Designing a minibinder against a Grimontia GST N-terminal domain protein

The binder covers a short loop and the adjoining helix of the GST N-terminal domain-containing protein from Grimontia sp. AD028. This surface mixes aromatic and aliphatic side chains with positively charged ones.

Target sequence: MNKIFKNAGLMPSKTIHTKKGRSMPELNAHNLYHKNYCPFCLKVRAALKMMNLDVALVDVGADREAYQELVTEGGRGMVPCLRIEHDDGTVEWMYESDDIIEYFEENFAK

Starting binder, 71 residues: DIIEILRILREMLQQASDEEDREALIEIVRMLIEYLRSQEDFSEEARQLLIQILRLVESILERGSGYISFD

Here is the predicted structure of the unmutated complex.
Amino acid sequence: MNKIFKNAGLMPSKTIHTKKGRSMPELNAHNLYHKNYCPFCLKVRAALKMMNLDVALVDVGADREAYQELVTEGGRGMVPCLRIEHDDGTVEWMYESDDIIEYFEENFAK
Amino acid sequence: DIIEILRILREMLQQASDEEDREALIEIVRMLIEYLRSQEDFSEEARQLLIQILRLVESILERGSGYISFD
Repeated sequence: MNKIFKNAGLMPSKTIHTKKGRSMPELNAHNLYHKNYCPFCLKVRAALKMMNLDVALVDVGADREAYQELVTEGGRGMVPCLRIEHDDGTVEWMYESDDIIEYFEENFAK
Repeated sequence: DIIEILRILREMLQQASDEEDREALIEIVRMLIEYLRSQEDFSEEARQLLIQILRLVESILERGSGYISFD
């Protein structure tokens, strides 16, 4: 749940920022919520393959608890959606396939 | 796994009737062609799947409508 807030305690606001304003979560802190027969989900999976990134998949069509988490914590039952657990314990939910692809391109690509 | 992605893509192309879905799938085909061209070695299964996928795309593009079926 959202028990840890942004900027809380781990990263004082007055310290010198990294280039992204907070440390980048490790690749294993990411989960792609998806369904198999979803064109936009497949687009993200193909892009990740092109970038040689192995991101854990969560199949919301087969995992009812994962679907409920997506709706409750993410706010919408739509896929693809990227769940990002930041080092400070906050969880970010990023919707939209093109945004997800751009995120990985900018921060992990190549 | 690239094989799983290719199998799903082939199946979706075979069943796509909506132009928006077909356009999205064809974009994925372009991405995967670029990826596979960059690979020095990929399996015979991946090659055969790609050939089948390209035949499906060719049929879609030649007709320009959702009238195309491979069965």

The target's loop carries N36, Y37 and C38, and its helix presents P39, F40, L42, K43, R45, A46, A47, K49 and M50. The binder meets them with its first two helices. All structures and binding outcomes here are computed by a model that judges predicted interfaces, and none is measured.

Each candidate is made from the best design so far, called the reference, and compared with it. Changes always refer to binder residues.

Candidate 1. What does I2->H + I5->M do in the first helix?

Result: The modelled interaction gets weaker. In the reference, binder I5 rests against target L42 and R45, while binder I2 grazes target K49. The candidate cannot be placed reliably on the target, so its contacts are unknown, and neither change can be singled out.

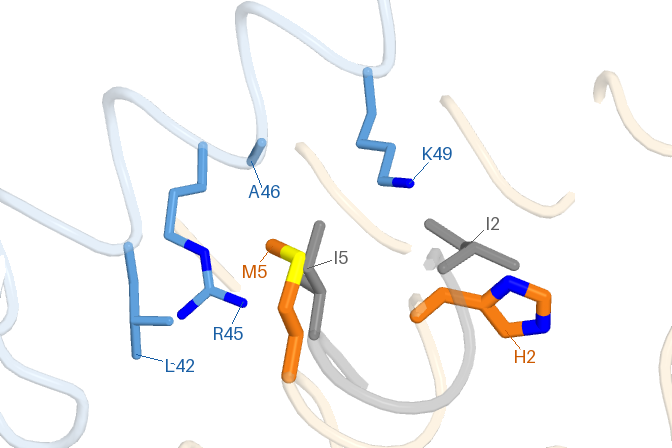
I2->H + I5->M near target L42, R45, A46 and K49, with old side chains in gray, new ones in orange and target residues in blue. Throughout, dashed lines are the polar contacts of just the one model drawn; some don't hold up in repeat predictions, and the text doesn't count them.

Candidate 2. What follows when E27->Q removes a charge from the second helix?

Result: The design is predicted to bind more tightly and becomes the reference. Binder E27 forms a salt bridge with target K43, whereas the neutral glutamine only brushes that lysine. The contacts do not explain the gain, though an exposed salt bridge does not always repay the cost of drawing its charges away from water.

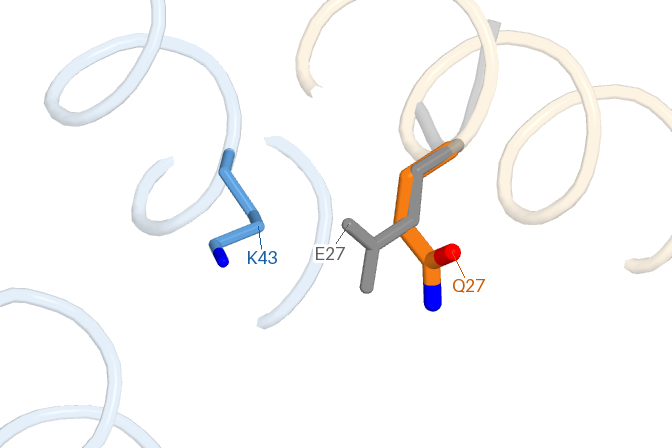
E27->Q beside target K43.

Candidate 3. Does shortening an acidic side chain with E20->D matter?

Result: Predicted binding is about the same, and E20 stays. This second-helix residue lies just within reach of target F40, and the shorter aspartate has no lasting contact. So marginal a touch probably contributes little.

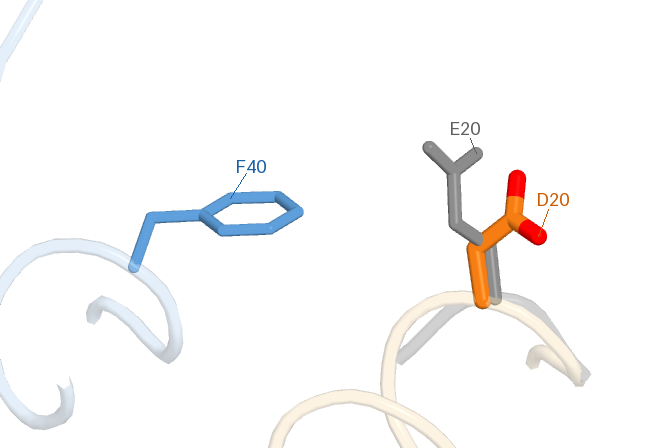
E20->D near target F40.

Candidate 4. How does D1->A + Q27->E fare?

Result: The modelled interface deteriorates sharply. Position 1, at the binder's tip, skims target K49 with either side chain. The restored glutamate at 27 only brushes target K43 this time, with no salt bridge. Undoing the earlier gain may contribute, but these faint contacts do not account for so large a loss.

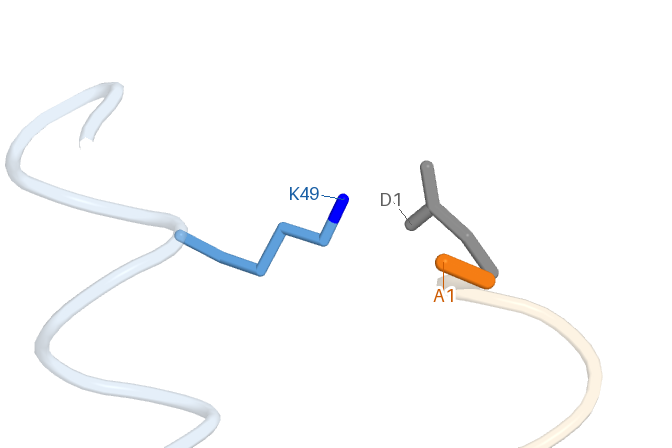
D1->A near target K49.

Candidate 5. What about A24->S + Q27->E, both in the second helix?

Result: This design is expected to be a weaker binder. Binder A24 lightly touches target P39 and F40, and serine keeps only the touch on P39. Binder E27 regains its salt bridge with target K43. Since glutamate already fares worse than glutamine there, the loss need not come from the serine.

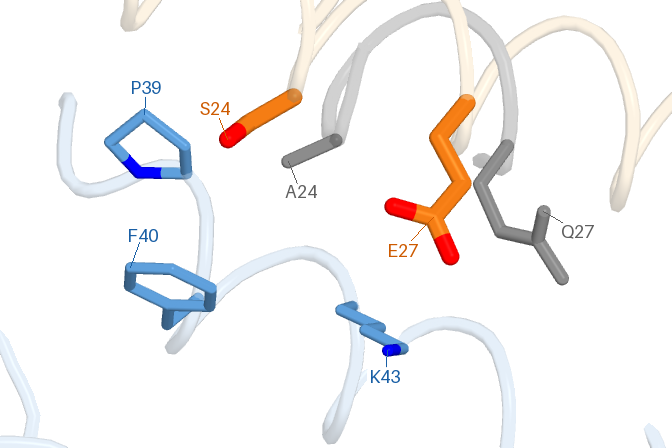
A24->S + Q27->E with target P39, F40 and K43.

Candidate 6. What happens when L9->N puts an amide in the first helix?

Result: The candidate is predicted to bind far more weakly. Binder L9 lies against target L42, and with asparagine no dependable bound arrangement emerges. A polar amide is probably a poor partner for that leucine, and asparagine is also less suited to a helix.

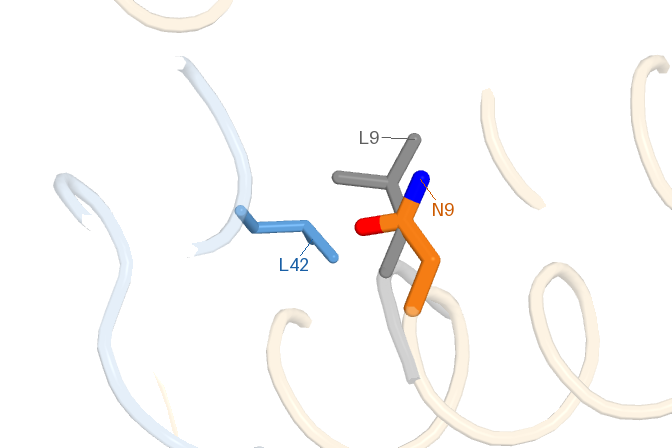
L9->N beside target L42, with the candidate laid onto the reference's pose.

Candidate 7. How does the first helix respond to E4->I?

Result: The modelled interaction gets much weaker. Binder E4 makes a salt bridge with target R45, which isoleucine hardly reaches. The change removes a charge and also replaces a flexible polar side chain with a branched hydrophobic one, and this candidate alone cannot say which matters.

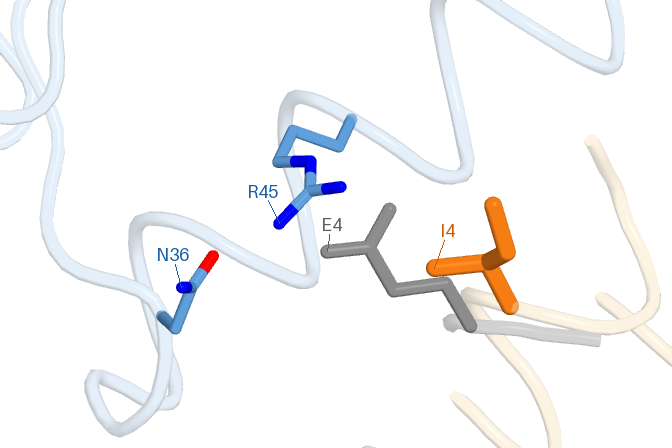
E4->I near target N36 and R45.

Candidate 8. What does I5->Q + L32->Y do, with one change in each helix?

Result: A much weaker binder is expected. Glutamine at 5 keeps the contact with target R45 but loses L42, while tyrosine at 32 sits against target A46 as leucine does. Elsewhere, binder I2 gains target K49, but binder E4 loses its salt bridge, and binder L25 and I28 lose target P39 and L42 respectively. This suggests a shifted fit, which either the added polarity or the added bulk could cause.

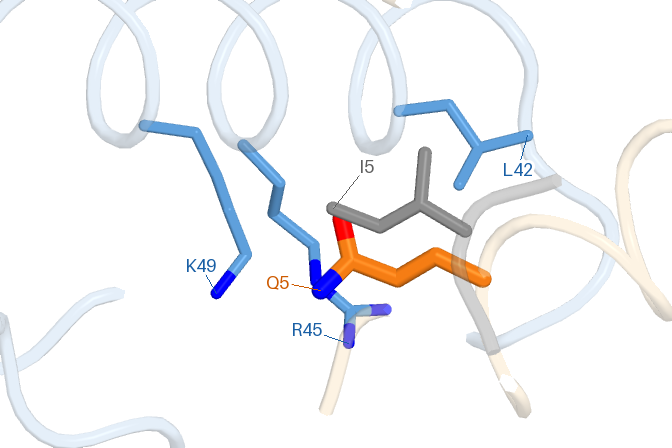
I5->Q among target L42, R45 and K49.

Candidate 9. What is the effect of M12->K in the first helix?

Result: The modelled interface deteriorates greatly. Binder M12 nestles against target Y37, C38 and P39, where the loop meets the helix, and the lysine version has no trustworthy placement. Lysine has a similar reach, but its charge is probably unwelcome on this largely nonpolar patch.

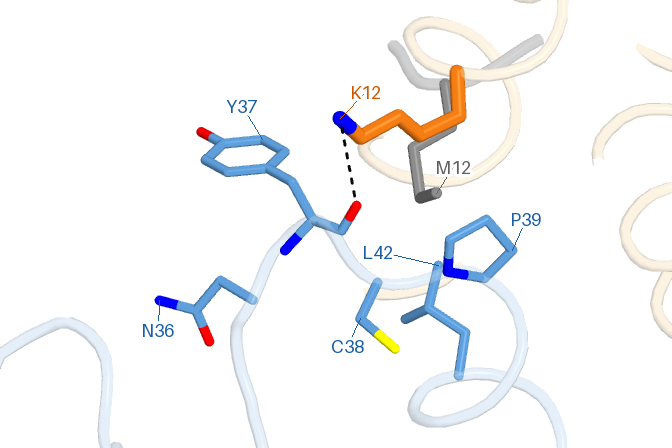
M12->K with target N36, Y37, C38, P39 and L42.

Candidate 10. How do two neutral amides, L6->Q + M12->Q, compare with the reference?

Result: Predicted binding is far weaker. The model again cannot settle on a bound position. Binder L6 has no regular contact with the target, so losing methionine's packing on target Y37, C38 and P39 is a tempting explanation. However, L6 may support the binder's own fold, and the two effects cannot be separated.

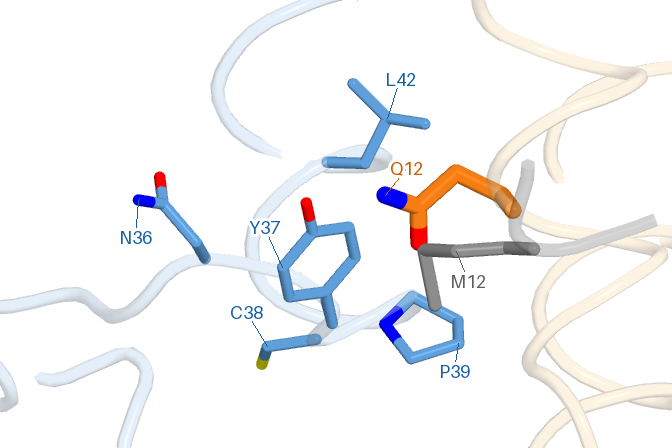
M12->Q with target N36, Y37, C38, P39 and L42.

Candidate 11. What comes of A24->T in the second helix?

Result: The modelled interaction gets much stronger, and this design, carrying Q27 and T24, becomes the reference. Where alanine only grazes target P39 and F40, threonine fits against both, and binder Q27 gains a hydrogen bond to target K43. Serine also offers a hydroxyl but makes no such packing, so threonine's extra methyl group plausibly fills the space beside the two rings.

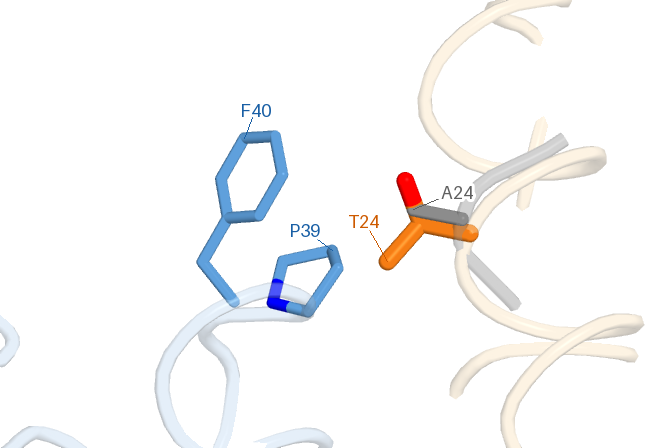
A24->T beside target P39 and F40.

Candidate 12. Does exchanging one hydrophobic residue for another with I28->M make a difference?

Result: The design is predicted to bind much more weakly. From the second helix, binder I28 presses against target L42 and K43, while the methionine version cannot be positioned with confidence. Hydrophobicity alone seems insufficient here, and isoleucine's compact, branched shape may be what fits.

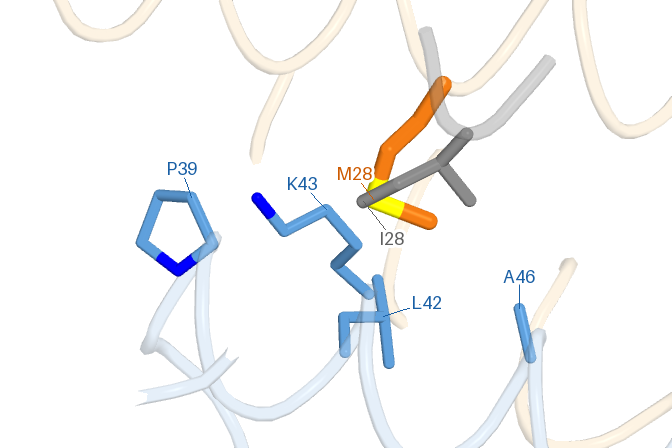
I28->M among target P39, L42, K43 and A46.

Candidate 13. What happens when E4->R reverses a charge?

Result: The modelled interaction is essentially unchanged, and the reference keeps E4. The salt bridge with target R45 gives way to two positive charges close together, so the contacts do not explain the tolerance. Taken with the isoleucine result, this suggests that a long, water-friendly side chain matters more at position 4 than the salt bridge itself.

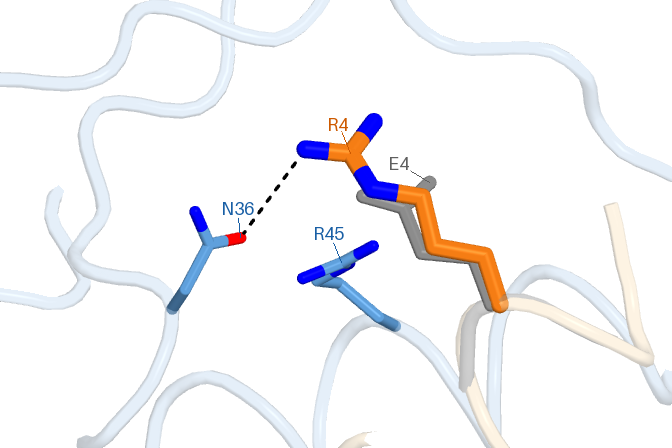
E4->R near target N36 and R45.

Candidate 14. Where does E4->L + L25->Q lead?

Result: The candidate is expected to be a far weaker binder. In the reference, binder E4 pairs with target R45, and binder L25, in the second helix, leans on target P39. No reliable complex is predicted after the changes. A hydrophobic residue at 4 echoes the isoleucine result, but a polar one facing the proline could also be responsible.

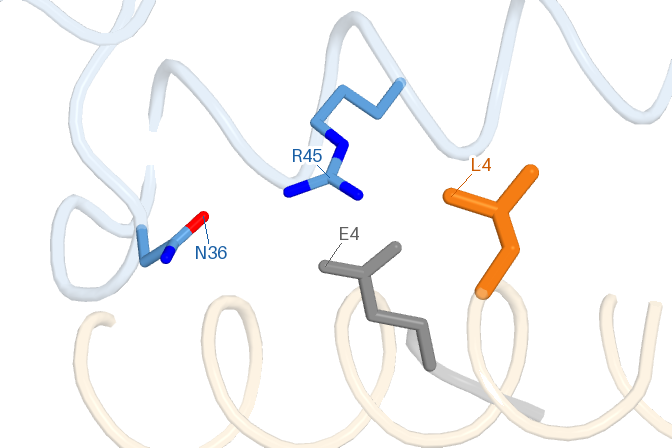
E4->L near target N36 and R45, with the candidate laid onto the reference's pose.

Candidate 15. What does trimming a side chain in each helix, E11->A + L32->V, do?

Result: The modelled interface improves, and both changes join Q27 and T24 in the reference. Alanine at 11 gives up glutamate's hydrogen bond and packing with target Y37, while position 32 moves its contact from target A46 to M50. Binder I2, I5 and M12 gain target M50, A46 and L42 respectively. Meanwhile binder I8 leaves target N36 and Y37, and binder M31 leaves target A46. The binder appears to resettle along the nonpolar face of the target helix, though neither change can be credited alone.

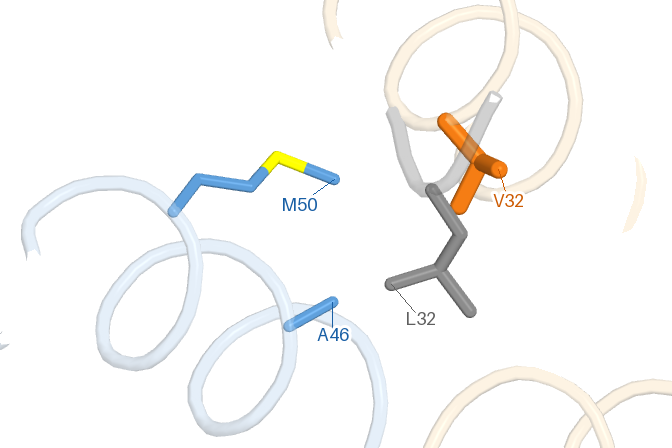
L32->V near target A46 and M50.

Candidate 16. How does an aromatic ring near the binder's tip, I2->Y, fare?

Result: Much weaker binding is predicted. Binder I2 contacts target M50, whereas tyrosine lies against target K49. Binder D1 gains a salt bridge with that lysine, and binder I8 returns to target N36 and Y37. However, binder I5 loses target A46, and binder Q15 and D21 lose their packing and hydrogen bond, respectively, with target Y37. The ring may push the binder out of its closer fit.

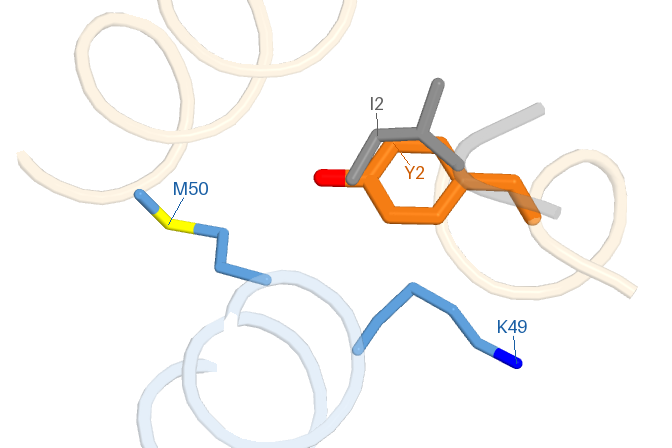
I2->Y near target K49 and M50.

Candidate 17. What follows from Y35->M in the second helix?

Result: The modelled interface deteriorates markedly. Binder Y35 rests on target M50, and methionine reaches both M50 and K49. Binder I8 and M31 regain target Y37 and A46 respectively, but binder I2, I5 and Q15 lose target M50, A46 and Y37. The rigid ring may hold an alignment that a flexible chain cannot, even one that touches more neighbors.

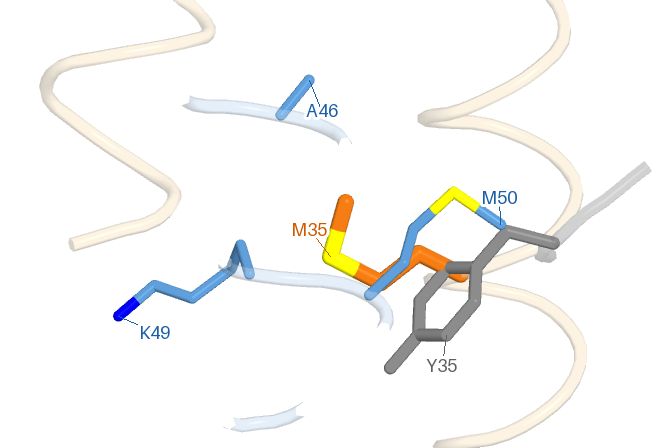
Y35->M with target A46, K49 and M50.

Candidate 18. What does M12->Y do beside the target's loop?

Result: Predicted binding stays about level, so M12 remains. Tyrosine keeps methionine's contacts with target Y37, C38, P39 and L42 and adds a hydrogen bond to the backbone of Y37, with no clear benefit. Together with the lysine and glutamine candidates, this suggests that a large nonpolar surface is what counts here.

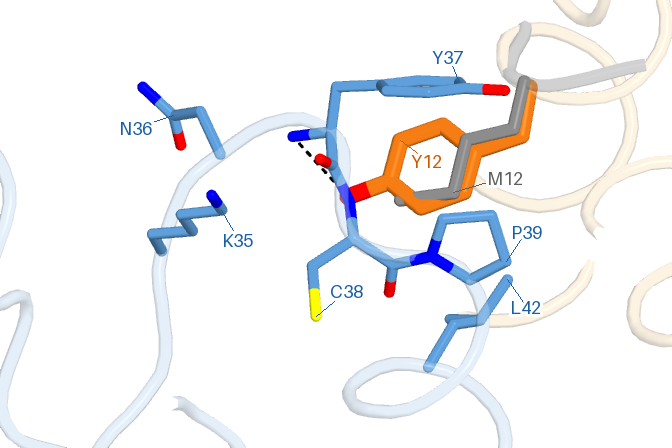
M12->Y with target K35, N36, Y37, C38, P39 and L42.

The best design overall is candidate 15, which carries E11->A + A24->T + E27->Q + L32->V. Its interface is modelled with confidence, and it is predicted to bind far more tightly than the starting design.

Final sequence: DIIEILRILRAMLQQASDEEDRETLIQIVRMVIEYLRSQEDFSEEARQLLIQILRLVESILERGSGYISFD

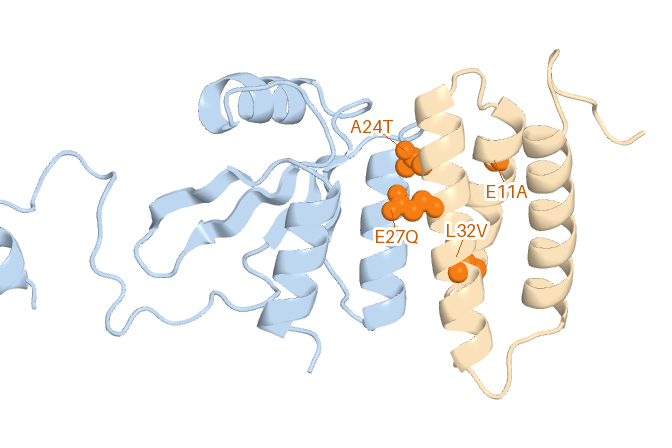
The whole final complex, with the target in pale blue, the binder in pale orange and the side chains that differ from the start as orange spheres.

The predictions favor a binder that surrounds target L42 with hydrophobic side chains, here I5, I8, L9, M12 and I28. Position 12 accepts methionine or tyrosine, while position 28 prefers isoleucine to methionine. Toward the target's loop, the clearest single gain comes from threonine at 24 against target P39 and F40. Nearby, binder L25 meets target P39, and binder Q15 and D21 engage target Y37. At the other end, binder I2, M31, V32 and Y35 gather around target M50, with valine at 32 favored in combination with alanine at 11.

Beside the target's positive charges, the predictions favor polar side chains without demanding opposite charges. Glutamine at 27 is preferred to glutamate next to target K43, and either glutamate or arginine serves at 4 next to target R45. They argue against a hydrophobic residue at 4, asparagine at 9, lysine at 12, tyrosine at 2, and methionine at 28 or 35. On this surface, well-fitted nonpolar packing appears to count for more than an added salt bridge or hydrogen bond.